Scientist: The target is a fluoroacetyl-CoA-specific thioesterase-like domain-containing protein from Bacillota.

Target sequence: MALEVGQKFTKEMIVTDKHVVSAISDSIKFDVLATPFLVALIEDTCNSSVLPHLDKGYVSVGVHVDVFHTAATPIGHKVWVESEITEIDGRKITFNVNAFDDVNGDVGFGTHERFIVNFERFSKKS

Starting minibinder: DVEIKDDPTLRRRAREIAAALRRIFGGPNASVTVRALRRDGRVLFRVIIRRPDMEYILSKLPNQ

Here is the predicted structure of the unmutated complex.
């Protein structure tokens, strides 16, 4: 099936001690999901949403993130991201993203852009 | 939204977030900006990552 605007996808994670602020900070002990790992889940969700639909030899590469992380998720709790394709412009795919947890409700939102590229061609000529 | 510039703890958190993002997602020309903001009395972080050289290169590659 081809990619199309409006396609949605969801991925989730459980916050562990590897994902928290104290794992990235020398001076702050704070056992909630650190922002970089929310960004990682956002990128993973968007990549996973398109990868099964790509022709053999093609992958997606993230080129832009603009997201807000709006609430702290405690360790042991579930965070999930919902992506929606909002634009397809040749090889560029634009997503709207929303993130949630099972404590606060909304924990993030924003946009993401990825390019679809031939893996062999990109890895040799980029 | 109002950027919080005068809180040393939040500024440190923003710098640490940006450093982690550069290690995980950055390349030599990636731009990573992290701002601490206030909205409705709550603190939040806005993250902007751009790869402008990558965007340019990818826009010039043929699909075939």
């Amino acid at each position: 099936m081809a990619l199309e605007v409006g396609q949605k996808f969801t991925k989730e994670m459980i916050v562990t001690d590897k994902h928290v602020v104290s794992a990235i900070s020398d001076s702050i002990k704070f056992d909630v999901l650190a922002t970089p790992f929310l960004v990682a889940l956002i990128e993973d969700t968007c990549n996973s949403s398109v990868l099964p639909h790509l022709d053999k030899g093609y992958v997606s590469v993230g080129v832009h993130v603009d997201v807000f992380h709006t609430a702290a998720t405690p360790i042991g709790h579930k965070v999930w991201v919902e992506s929606e394709i909002t634009e397809i412009d040749g090889r560029k795919i634009t997503f709207n993203v929303n993130a949630f947890d099972d404590v606060n409700g909304d924990v993030g939102f924003g946009t993401h852009e990825r390019f679809i590229v031939n893996f062999e061609r990109f890895s040799k000529k980029s | 939204d109002v950027e919080i510039k005068d809180d040393p703890t939040l500024r440190r958190r923003a710098r640490e977030i940006a450093a982690a993002l550069r290690r995980i997602f950055g390349g030599p020309n990636a731009s990573v900006t992290v701002r601490a903001l206030r909205r409705d009395g709550r603190v939040l972080f806005r993250v902007i990552i751009r790869r402008p050289d990558m965007e340019y290169i990818l826009s010039k590659l043929p699909n075939q």

Colleague: The structures and binding effects, however plausible, are computed rather than measured.

Scientist: Does the binder's R46A mutant bind more tightly or more loosely than the starting design?

Colleague: Neither; it is predicted to bind about as well. Alanine in strand 2 still touches target F68 but loses the salt bridge to target D66, which therefore seems dispensable. The start remains the incumbent.

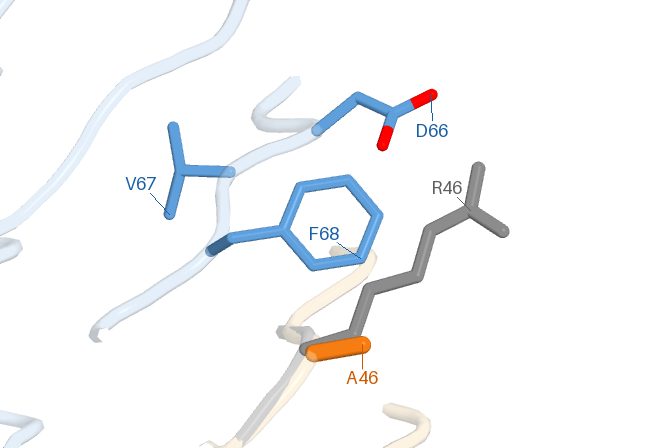
R46A beside target D66, V67 and F68, with the old side chain gray, the new one orange and target residues blue. Only one of the repeated predictions is pictured each time, with dashes for its possible hydrogen bonds; the text goes by what most predictions agree on, which may be fewer bonds.

Scientist: How do E16Q, I48V and R50P together affect recognition?

Colleague: Predicted recognition suffers. Binder positions 16 and 50 lose their hydrogen bonds to target S25 and H64, and binder R51 loses its backbone pairing with target V63. Proline may distort the end of strand 2, though its effect isn't isolated.

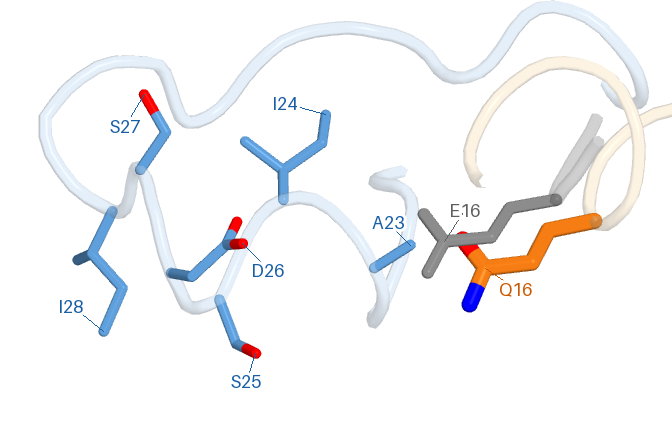
E16Q beside target residues A23 to I28.

Scientist: Characterise the outcome of P62V.

Colleague: Essentially unchanged binding, as modelled. The helix 2 proline only grazes target R121, and valine finds no lasting partner. Binder N63 loses its hydrogen bond to target R91 without evident cost.

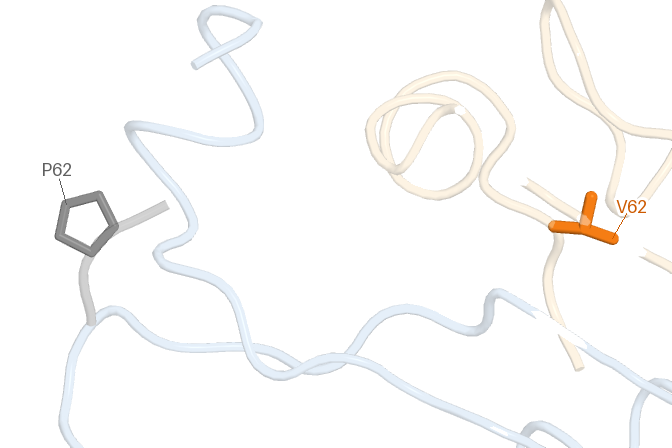
P62V, with the old binder overlaid on the new pose and no target residue near enough to draw.

Scientist: How's binding affected by N63E?

Colleague: It isn't, really, in the prediction. Glutamate gives up asparagine's hydrogen bond and packing with target R91, while the backbone of binder P62 bonds to that arginine instead, perhaps compensating.

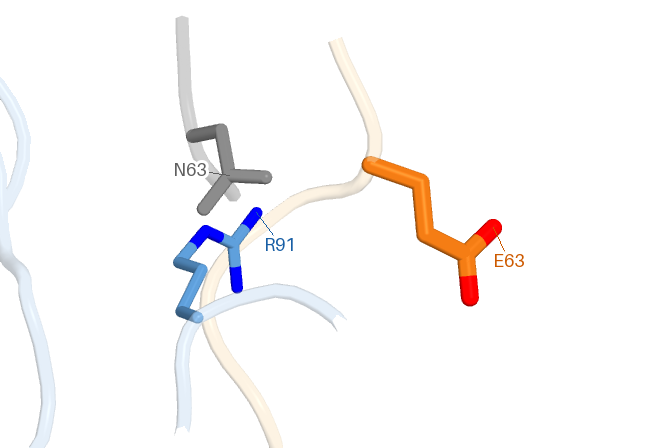
N63E near target R91, with the old binder overlaid on the new pose.

Scientist: In what direction, if any, would R39L, R46V and N63A move binding?

Colleague: Sharply downward, by prediction. The original residues lie against target F109, form a salt bridge with target D66 and hydrogen-bond to target R91, respectively. The mutant can't be placed reliably, so there are no new contacts to explain the drop.

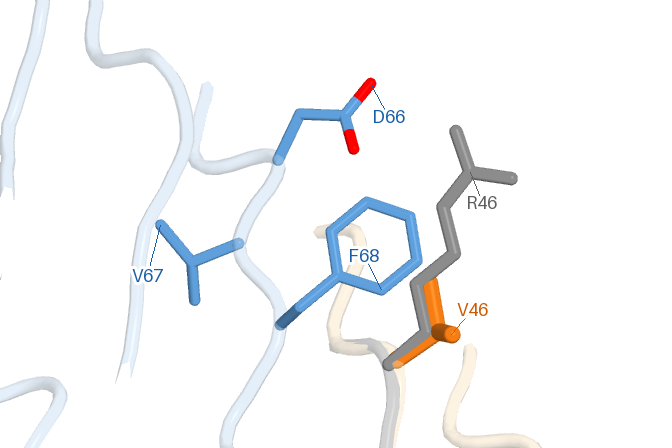
R46V with target D66, V67 and F68.

Scientist: Is binding tighter or looser with L37Y, R46M and V47A?

Colleague: Looser, as computed. Binder positions 37 and 46 still meet target F68, and 47 keeps its backbone bond to target V67. The bridge to target D66 goes, but R46A tolerates that, so the contacts leave the cause unclear.

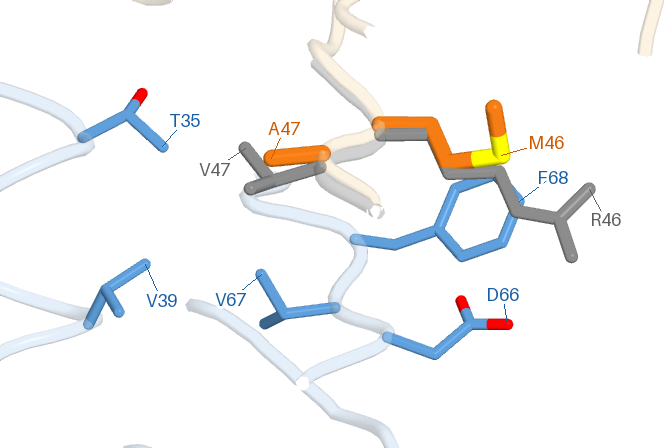
V47A and R46M among target T35, V39, D66, V67 and F68.

Scientist: What do D1L, R50K and R51H do to recognition?

Colleague: Predicted recognition looks essentially the same. The arginines' hydrogen bonds to target H64 and G62 disappear, but backbone pairing with target V63 survives. Binder L1 settles against target F68 and binder E55 gains a salt bridge to target K92, possibly offsetting the losses.

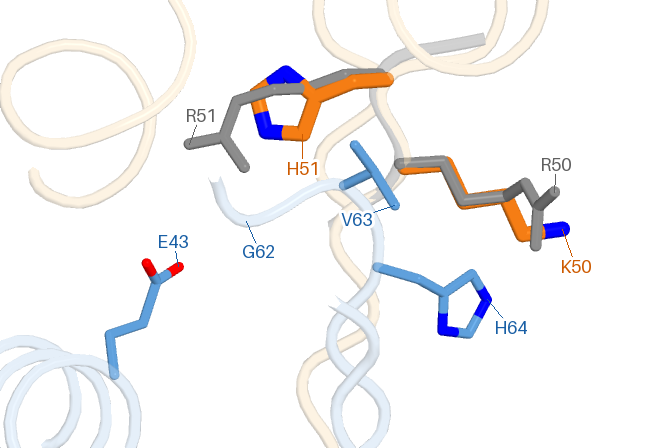
R51H and R50K near target E43, G62, V63 and H64.

Scientist: Describe the outcome of E16D, I48V and P62A.

Colleague: Improved predicted binding, making this the incumbent. The shorter aspartate keeps the hydrogen bond to target S25, valine rests more fully against target D66, and alanine brushes target R91 and F115. Binder R12 also reaches target I28. Small gains in fit may add up, but no single mutation can take the credit.

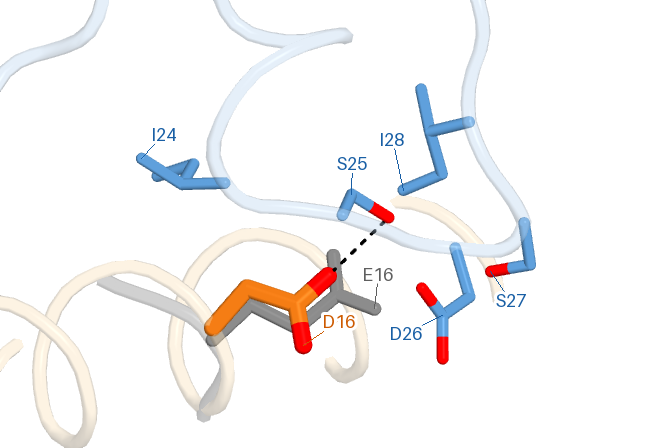
E16D beside target residues I24 to I28.

Scientist: How's binding affected by adding F45M, I49E and L61A?

Colleague: Negatively, the prediction says. The backbone bonds at binder 45 and 49 persist, but glutamate loses isoleucine's packing against target V65 and sits near target E43, where like charges probably repel. Alanine at 61 also gives up close contact with target F122 and K125. Either change could contribute.

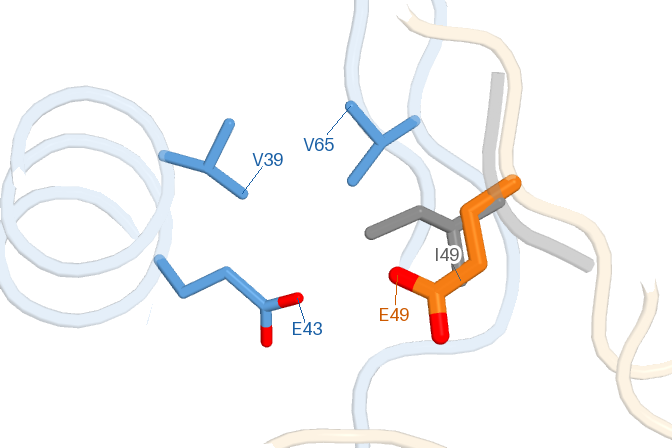
I49E near target V39, E43 and V65.

Scientist: Which way, if any, would L58A move binding?

Colleague: Upward, as modelled, so L58A joins the incumbent. Leucine in helix 2 contacts target V61, F115, V117 and F122, whereas alanine keeps only F115. Lost contacts don't explain a gain, but a smaller side chain may let the helix seat more comfortably.

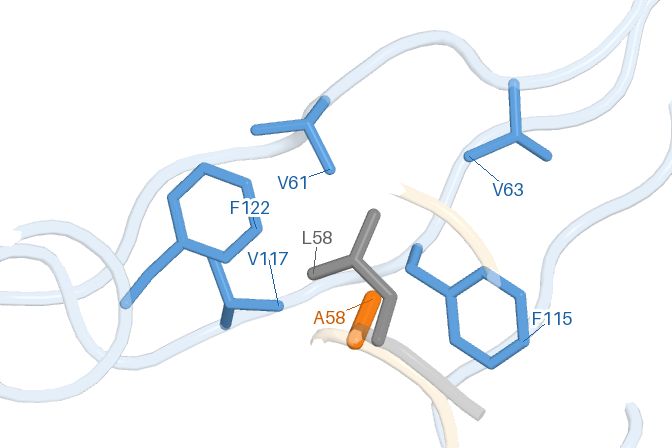
L58A among target V61, V63, F115, V117 and F122.

Scientist: Does the mutant with I17L, V47F and A62R bind more tightly or more loosely than that incumbent?

Colleague: Far more loosely, by prediction. Binder residue 17 leaves target T35 and P36 for I28, phenylalanine reaches target T35 and H69, and arginine bonds through its backbone to target R91 but loses F115. Binder R12 and R13 also lose target I28. The bulky ring may displace helix 1, though the other mutations could share the blame.

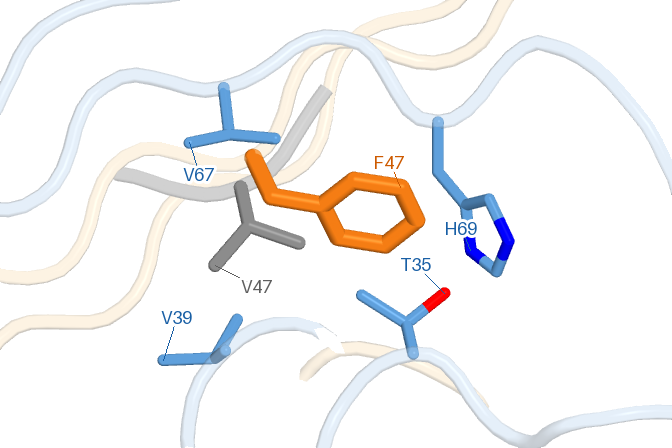
V47F among target T35, V39, V67 and H69.

Scientist: Help me understand the effect of F45V on recognition.

Colleague: Computed recognition suffers. Both residues make the same backbone hydrogen bond to target H69, so the contacts don't say why. The ring might help support the binder's own fold.

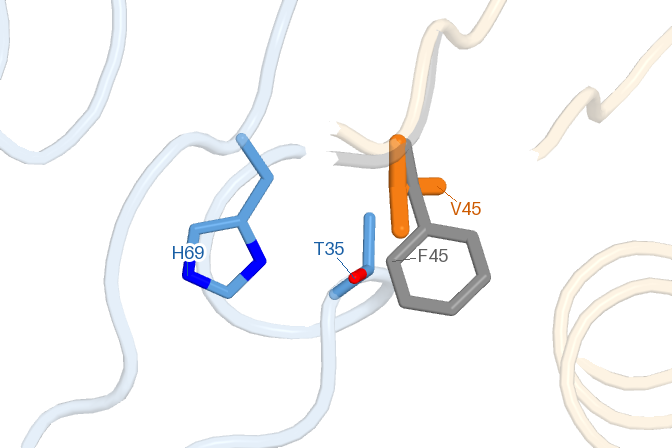
F45V near target T35 and H69.

Scientist: What is the binding outcome of F25M?

Colleague: About the same predicted binding, so the incumbent stays. Methionine covers target V39, A40 and E43 as phenylalanine does, suggesting that this helix 1 position can use hydrophobic bulk without an aromatic ring.

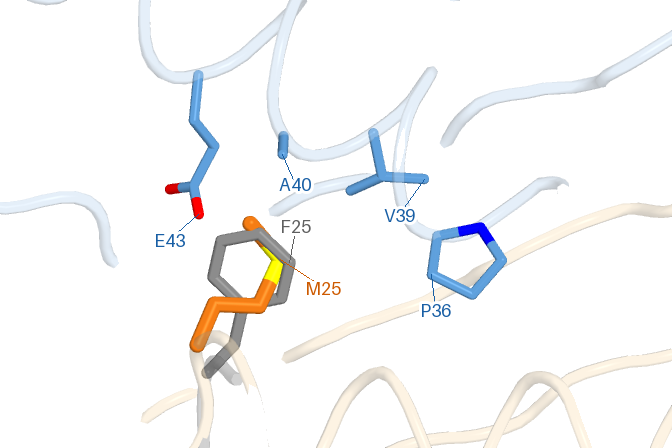
F25M beside target P36, V39, A40 and E43.

Scientist: How's binding affected by I49M?

Colleague: Hardly at all, as modelled. Methionine preserves both the backbone bond and the packing with target V65, as suits a nonpolar neighbour. Binder E55 loses its salt bridge to target K92 with no apparent penalty.

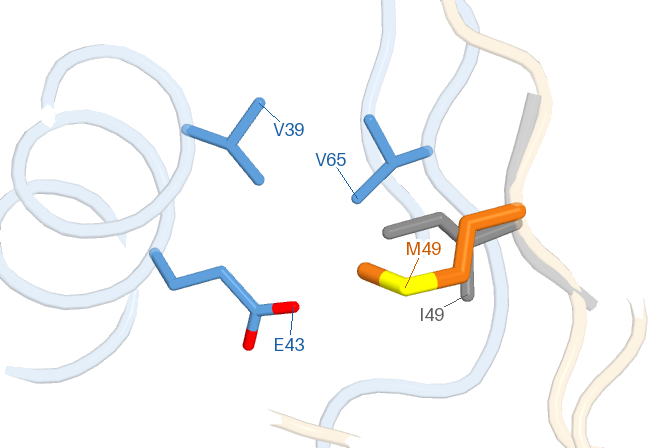
I49M near target V39, E43 and V65.

Scientist: In what direction, if any, would R51Q move binding?

Colleague: No direction; predicted binding stays about level. This loop residue loses its salt bridge to target E43 and its hydrogen bond to target G62. Glutamine retains the backbone pairing with target V63 and leans against it, which may be enough.

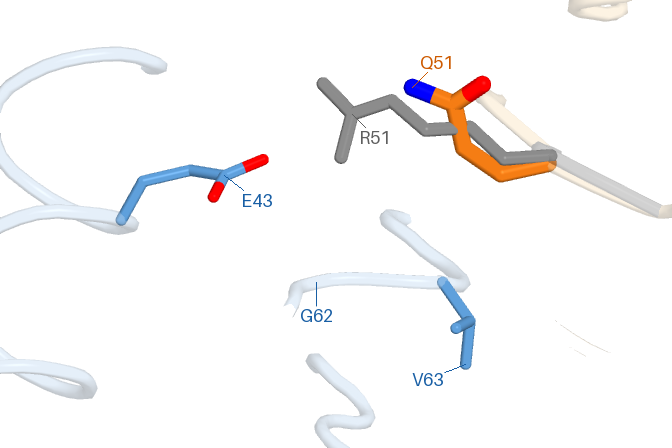
R51Q beside target E43, G62 and V63.

Scientist: Do L21V, R39L and A62V tighten or loosen binding?

Colleague: They are predicted to loosen it. The shorter valine at 21 keeps target P36 but no longer reaches V39, and binder A20 slips off target P36. Position 39 loses only a glancing contact with target F109, while 62 still meets target R91 and F115. Poorer helix 1 packing is a plausible cause, though not an isolated one.

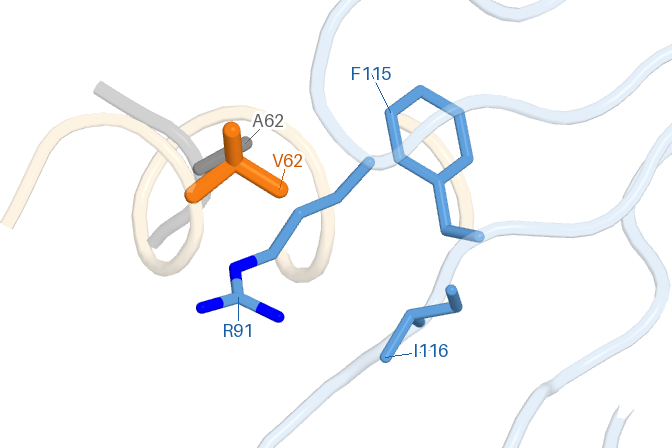
A62V near target R91, F115 and I116.

Scientist: Which design comes out best overall?

Colleague: The one carrying E16D, I48V, L58A and P62A, which is predicted to bind far better than the start, with a confidently modelled interface.

Final sequence: DVEIKDDPTLRRRARDIAAALRRIFGGPNASVTVRALRRDGRVLFRVVIRRPDMEYIASKLANQ

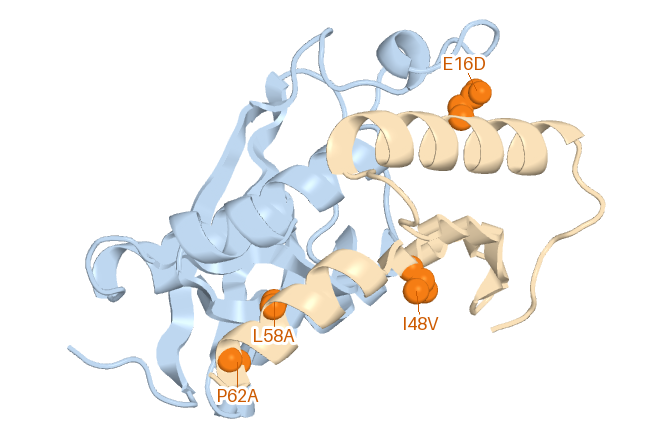
The final complex, with the target pale blue, the binder pale orange and side chains that differ from the start as orange spheres.

Scientist: So what does this target want from a binder?

Colleague: The predictions favor a paired strand supported by two helices. Binder residues 45, 47, 49 and 51 make backbone bonds to target H69, V67, V65 and V63. Side chains still matter: phenylalanine is preferred to valine at 45, and isoleucine or methionine suits 49. The salt bridges from binder 46 and 51 each look optional.

In helix 1, they favor hydrophobic I17, A20, L21 and phenylalanine or methionine at 25 against the target helix spanning T35 to E43, with binder D16 bonding to target S25. In helix 2, they favor small alanine over leucine at 58, facing target F115, while binder M54, I57 and L61 cover target F122.

Proline at binder 50, glutamate at 49, resizing V47 and shortening L21 or L61 are best avoided, though each appears only alongside other mutations in designs predicted to bind worse.